Interviewer: The target is an EthD family reductase from Shimazuella: MVKVQGLYKNVVDLDEFEDYYTKVIIPKVLSVPGVLKMEYTTLYHATSEQPEGLSNIHVLTETYFDSMEEMRRILSSEEGVAITKLITALADEEELVQIHSYIAQEKVIYAPKWIERKTEGEIIEIIDLDNLDLR

The starting minibinder is: DDDDDDDEGRGSRSFIGRFMRRYSKLQLRELREMAEDGASRAELSRFIDTFVKTARDIAEGLGNEPYKPELAEIFKEALEKMRAIAAAR

This is the structural model for those sequences.
């Protein structure tokens, strides 16, 4: 599973940005066949100790795809290009919002102790890394 | 003459309105570049149809919120300019 991450910097009005993004961008992205889900994360308390260029990052968005191949196919589609143009307009030199994009591949590793604490109310099946033989 | 706006009277525009004004400006610029590069009237009209659909999707997504009159004005101005470019070929 792969995802495209968007980090949004210098968001002047977080409430209006969230309103726009969740009411316009997310529905358009989720309407594209092959997009698995999106996550919208608000980041707080950025510090002055951040590396130069990473201060003032307030929003992280993540769009999930089944594979790198699916991601490329969808992003190059007519719908994907149209959505990218809407997002890119946020990043123009007029400096309303700056966007940094990444392609990420995640690896999920659960603690065994979590399974013992959660099985009283929910059952979560987690593959133990020591048993996977991942060579 | 000069005008600038003394102050705009409105003080500040909505954040969403500023985004949509930028989006519309970028789309209008792209259409002008297509026309300068020799795109046919049919090609320009298809671009304009896509812009109209996108503008409608944005307005429907935001509903009847306070932004809607501002957005309608922004999109109308851009659309009028786009149609003039396509008509002139």
């Amino acid at each position: 599973m792969v995802k495209v991450q968007g980090l949004y910097k210098n968001v002047v009005d977080l409430d209006e940005f969230e309103d726009y993004y969740t009411k316009v961008i997310i529905p358009k992205v989720l309407s594209v066949p092959g997009v698995l889900k999106m996550e919208y994360t608000t980041l707080y308390h950025a510090t002055s100790e951040q590396p130069e260029g990473l201060s003032n990052i307030h929003v992280l968005t993540e769009t999930y795809f089944d594979s790198m191949e699916e991601m490329r196919r969808i992003l190059s589609s007519e719908e994907g290009v149209a959505i990218t143009k809407l997002i890119t307009a946020l990043a123009d030199e007029e400096e309303l919002v700056q966007i940094h994009s990444y392609i990420a591949q995640e690896k999920v590793i659960y603690a065994p102790k979590w399974i013992e604490r959660k099985t009283e109310g929910e059952i979560i099946e987690i593959i133990d890394l020591d048993n996977l033989d991942l060579r | 003459d000069d005008d600038d706006d003394d102050d705009e009277g409105r003080g500040s525009r909505s954040f969403i309105g500023r985004f949509m004004r930028r989006y519309s400006k970028l789309q209008l610029r792209e259409l002008r570049e297509m026309a300068e590069d020799g795109a046919s009237r049919a090609e320009l009209s298809r671009f304009i149809d896509t812009f109209v659909k996108t503008a409608r999707d944005i307005a429907e997504g935001l509903g009847n919120e306070p932004y809607k009159p501002e957005l309608a004005e922004i999109f109308k101005e851009a659309l009028e300019k786009m149609r003039a470019i396509a008509a002139a070929r």

How does it sit?

Designer: Two binder helices lie against a mostly helical patch. The first sets Phe15, Phe19 and Tyr23 against a surface that includes the target's Phe17, Tyr20, Leu86 and Leu90. The second covers the target's Val24 and Leu86, and salt bridges line the rim. All structures and binding changes here are computed predictions, not laboratory measurements.

Interviewer: Take I58Y, on the binder's second helix, where isoleucine rests against the target's Val24.

Designer: It is predicted to weaken binding, and no reliable pose emerges. Tyrosine may be too bulky here.

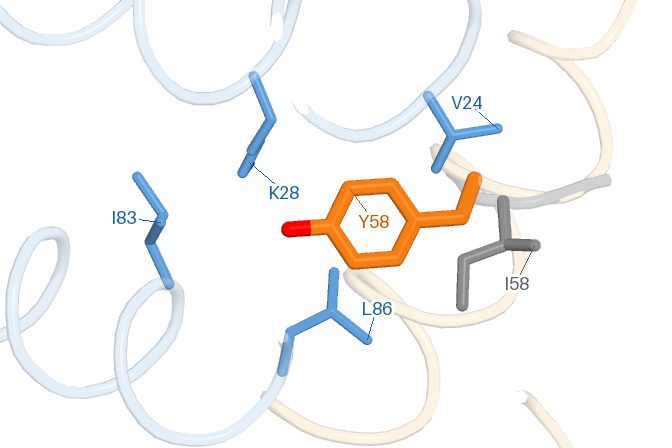
I58Y near the target's Val24 and Leu86, with the old side chain gray, the new one orange and target residues blue. Throughout, dashed lines are the polar contacts of just the one model drawn; only those that persist from model to model count as bonds in the text.

Interviewer: What about E65D? This loop glutamate pairs with the target's Lys23.

Designer: Predicted binding is essentially unchanged, so the parent, our best design so far, stays. Aspartate keeps the salt bridge, suggesting that either length serves.

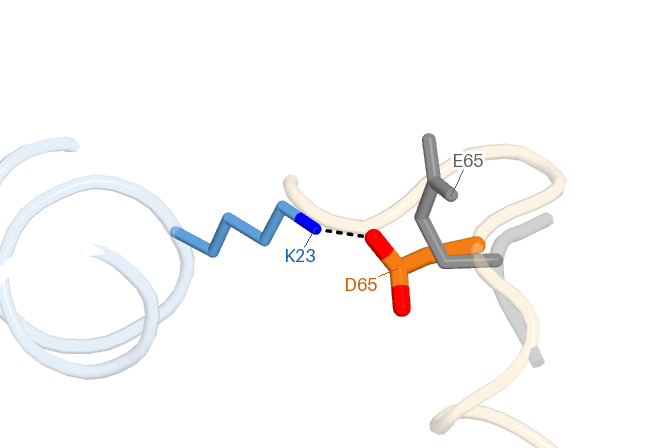
E65D beside the target's Lys23, with the old binder overlaid on the new pose.

Interviewer: And F15K+D57Y? Phe15 contacts the target's Val11, Asp13, Glu16 and Phe17, while Asp57 pairs with its Lys28.

Designer: The pair is predicted to weaken binding, leaving the pose uncertain. Losing either the hydrophobic ring or the acid could be responsible.

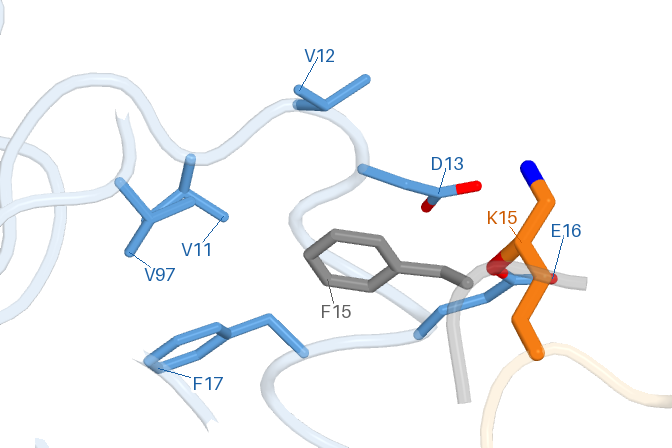
F15K near the target's Val11, Glu16 and Phe17.

Interviewer: In F19D+R22A+E30R, Phe19 starts against the target's Phe17, Tyr20 and Leu90. Arg22 and Glu30 pair with its Asp92 and Lys85.

Designer: Modelled binding weakens, with no dependable placement. Burying an acid and removing salt-bridge partners could each hurt, but their effects can't be separated.

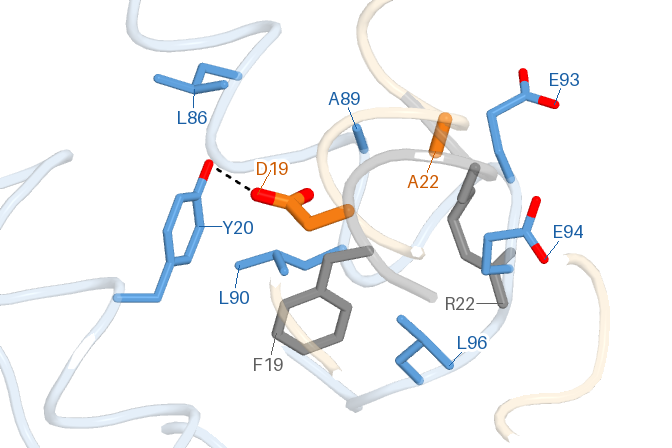
F19D and R22A near the target's Tyr20, Ala89 and Leu90.

Interviewer: What does F19H do in that same hydrophobic spot?

Designer: It is predicted to strengthen binding and becomes the parent. Histidine lies against the target's Tyr20, Leu86, Ala89 and Leu90, hydrogen-bonding to Tyr20 and the Leu86 backbone. A compact ring probably fits well while satisfying polar groups that phenylalanine cannot.

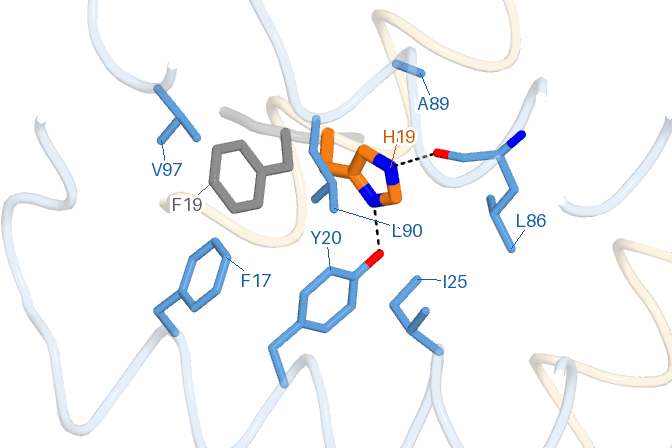
F19H among the target's Tyr20, Leu86, Ala89 and Leu90.

Interviewer: How about D57T, at the aspartate paired with the target's Lys28?

Designer: The prediction is weaker binding. Threonine still touches the lysine but cannot form the salt bridge, which is the likely cost.

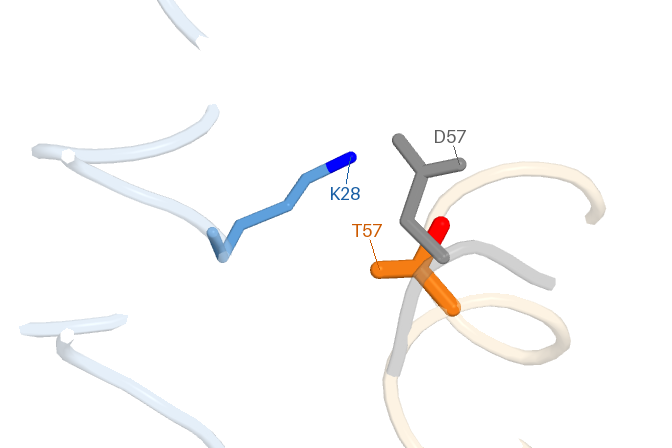
D57T beside the target's Lys28.

Interviewer: Consider I16V+E65R. Ile16 touches the target's Tyr20. Glu65 pairs with its Lys23 but also sits near its Asp19.

Designer: Together they strengthen predicted binding, and both carry forward. Valine keeps the Tyr20 contact, while arginine finds no consistent partner. Relieving repulsion from Asp19 may help, though neither edit is tested alone.

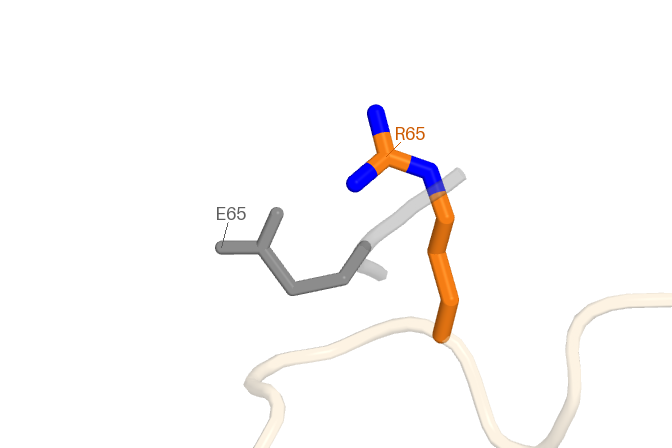
E65R, with the old binder overlaid on the new pose and no target residue close enough to draw.

Interviewer: And F47I+T54S, on the second helix? Phe47 grazes the target's Lys85, and Thr54 meets its Lys28 and Leu86.

Designer: This trial is predicted to weaken binding. Isoleucine makes no lasting contact, and serine only brushes Lys28. Threonine's lost methyl may matter, but so might the lost ring.

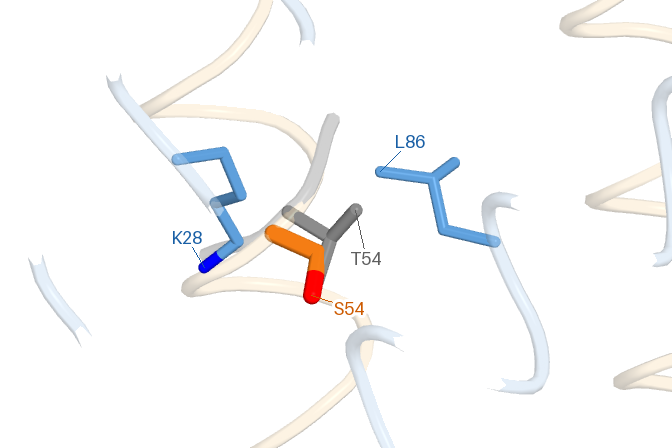
T54S near the target's Lys28 and Leu86.

Interviewer: What if that threonine grows instead, with T54W?

Designer: Predicted binding weakens. Tryptophan keeps the target's Lys28 and Leu86 and adds Ala82 and Ile83, so the contacts don't explain the loss. Perhaps its bulk disturbs how the helices sit.

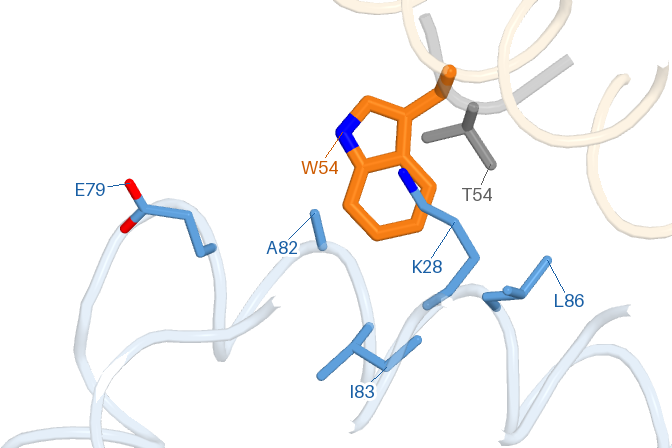
T54W among the target's Lys28, Ala82, Ile83 and Leu86.

Interviewer: On the first helix, Arg18 now forms a salt bridge with the target's Glu95. What does R18H do?

Designer: It is expected to weaken binding. Histidine touches the target's Leu96 instead, probably lacking the reach and charge to hold the glutamate.

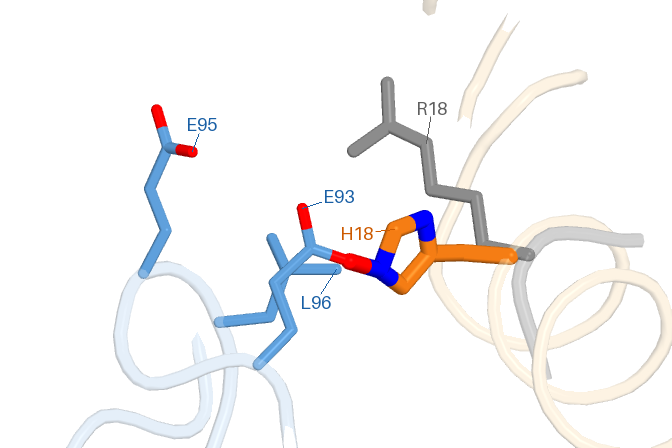
R18H near the target's Glu95 and Leu96.

Interviewer: Then H19Y, at the histidine bonded to the target's Tyr20 and Leu86 backbone?

Designer: Binding is predicted to weaken. Tyrosine keeps those hydrogen bonds but loses the packing against Leu86, and neighbouring binder residues lose contacts too. Size seems to matter alongside polarity.

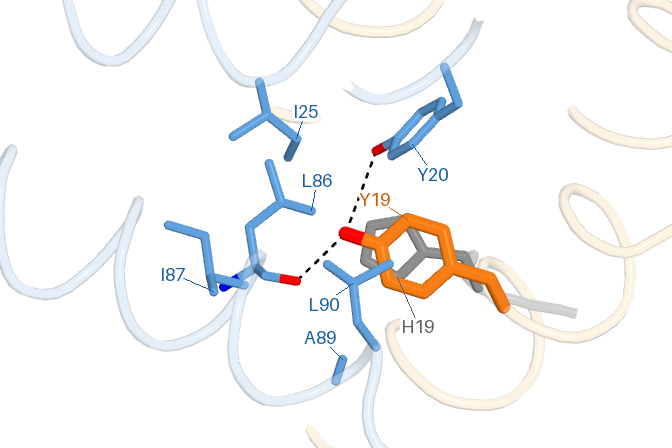
H19Y among the target's Tyr20, Leu86 and Leu90.

Interviewer: What about F15L? That ring now lies against the target's Phe17, Tyr20 and Leu90.

Designer: Leucine strengthens binding in the prediction, giving a new parent. It keeps Phe17 and Tyr20 and trades Leu90 for the target's Glu16. A smaller, flexible hydrophobe may settle in more easily.

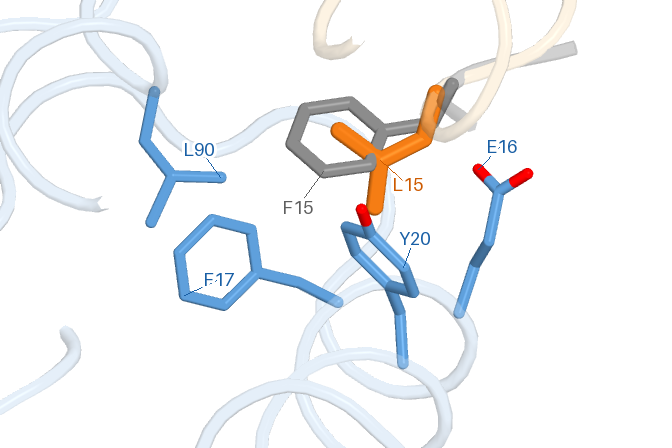
F15L near the target's Glu16, Phe17, Tyr20 and Leu90.

Interviewer: L15I+R18Q changes that leucine and the arginine, which now pairs with the target's Asp92 and Glu95.

Designer: The combination is predicted to weaken binding. Isoleucine keeps leucine's partners, whereas glutamine merely skims Glu95. As with histidine, the missing charge is the likelier cause, though isoleucine may contribute.

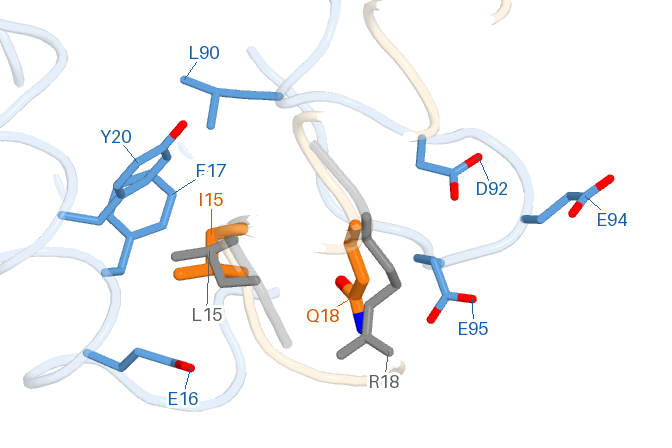
L15I and R18Q near the target's Phe17, Tyr20, Asp92 and Glu95.

Interviewer: And Y23D+E30A+R46F? Tyr23 covers the target's Lys85, Leu86 and Ala89, Glu30 pairs with Lys85, and Arg46 brushes the target's Glu78.

Designer: Predicted binding weakens sharply, and no trustworthy pose remains. Putting an acid over a largely hydrophobic surface while removing a salt bridge plausibly explains it.

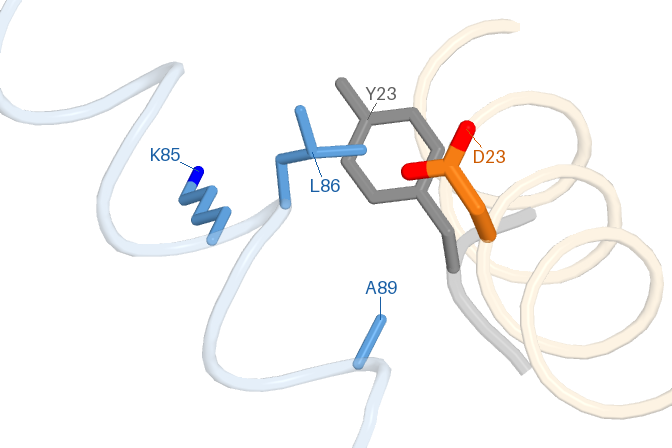
Y23D near the target's Lys85, Leu86 and Ala89.

Interviewer: Y23M+E30K+L62V alters the same tyrosine and glutamate, plus a second-helix leucine touching the target's Tyr20 and Val24.

Designer: This is predicted to weaken binding greatly. Methionine retains only the target's Leu86, lysine cannot pair with Lys85, and valine scarcely reaches leucine's partners. The losses may add up.

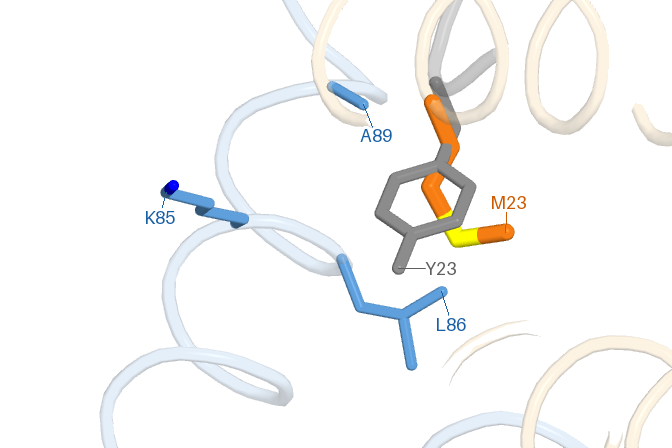
Y23M near the target's Lys85, Leu86 and Ala89.

Interviewer: What of F47Q+T50I+F51V, on the second helix? Phe47 and Thr50 lightly touch the target's Lys85 and Ala82, respectively, and Phe51 has no regular partner.

Designer: The set is predicted to strengthen binding and becomes the parent. Ile50 rests against the target's Glu78, which also gains a salt bridge from binder Arg46. Gln47 and Val51 contribute little direct contact. The helix may seat better, but no single edit can take the credit.

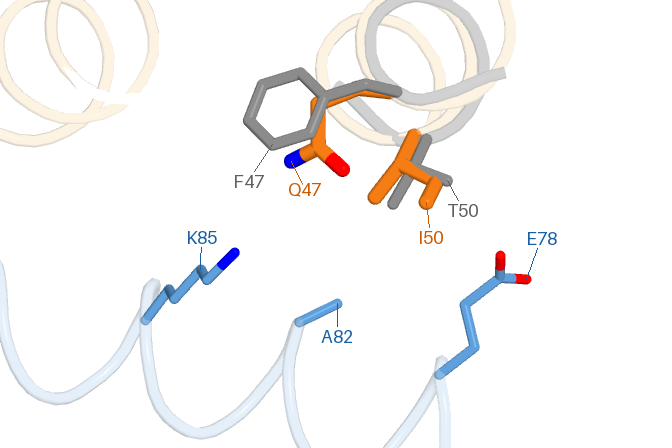
T50I and F47Q near the target's Glu78, Ala82 and Lys85.

Interviewer: And K25R+Q27E, on the first helix? Lys25 makes no stable target contact, and Gln27 grazes the target's Lys85.

Designer: Modelled binding holds about level, so the parent stays. Arg25 remains unengaged. Glu27 gains a salt bridge to Lys85, but binder Tyr23 and Leu26 leave the target's Ala89, possibly cancelling the benefit.

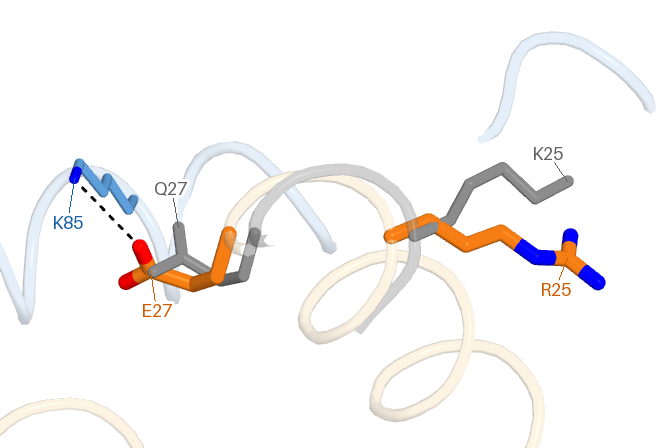
Q27E and K25R, with the target's Lys85.

Interviewer: What about D57N, where aspartate still pairs with the target's Lys28?

Designer: It weakens predicted binding. Asparagine keeps the contact and nearly the same shape, but loses the salt bridge. Together with threonine's result, that points to charge.

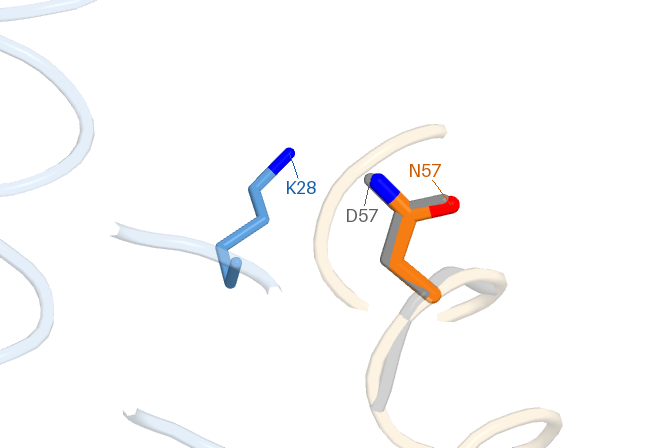
D57N beside the target's Lys28.

Interviewer: And Y23F, at the tyrosine over the target's Lys85, Leu86 and Ala89?

Designer: Removing the hydroxyl is predicted to weaken binding. Phenylalanine touches the same residues, so the contacts leave this unexplained.

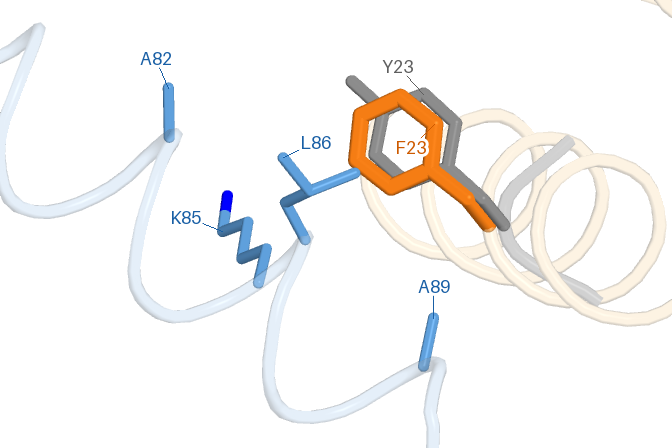
Y23F near the target's Lys85, Leu86 and Ala89.

Interviewer: Which design comes out best overall?

Designer: The one carrying F15L+I16V+F19H+F47Q+T50I+F51V+E65R: DDDDDDDEGRGSRSLVGRHMRRYSKLQLRELREMAEDGASRAELSRQIDIVVKTARDIAEGLGNRPYKPELAEIFKEALEKMRAIAAAR

It is predicted to bind far more strongly than the start, with a confidently modelled interface. In this complex, binder Arg65 forms a salt bridge with the target's Asp19, though it also lies near the like-charged Lys23.

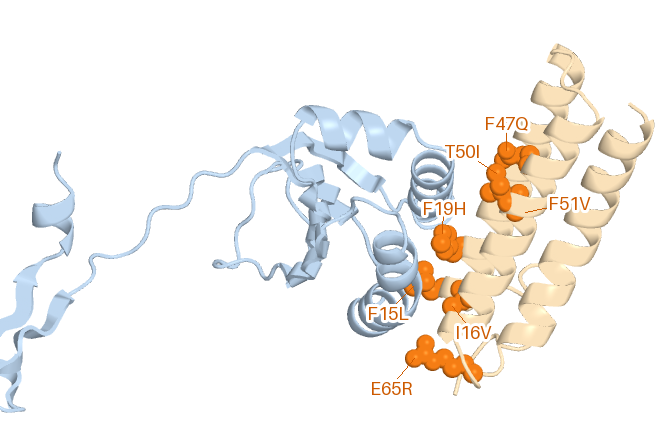
The final complex, with the target pale blue, the binder pale orange and side chains that differ from the start as orange spheres.

Interviewer: So what does this target want from a binder?

Designer: The predictions favor a closely fitted centre. Binder His19 supplies a compact, hydrogen-bonding ring between the target's Tyr20 and Leu86, and Leu15 a moderate hydrophobe beside its Phe17. Tyrosine suits binder position 23, while Thr54, Ile58 and Leu62 cover the target's Leu86 and Val24.

At the rim, they favor complementary charges, most clearly binder Arg18 facing the target's Asp92 and Glu95, and binder Asp57 facing its Lys28. Binder Glu30 against Lys85, and Arg46 and Ile50 against Glu78, also fit, though these positions only ever change alongside others.

They argue against larger rings at binder positions 19, 54 and 58, against neutralising 18 or 57, and, less certainly, against charges in the hydrophobic centre. Extra contacts alone do not ensure stronger predicted binding.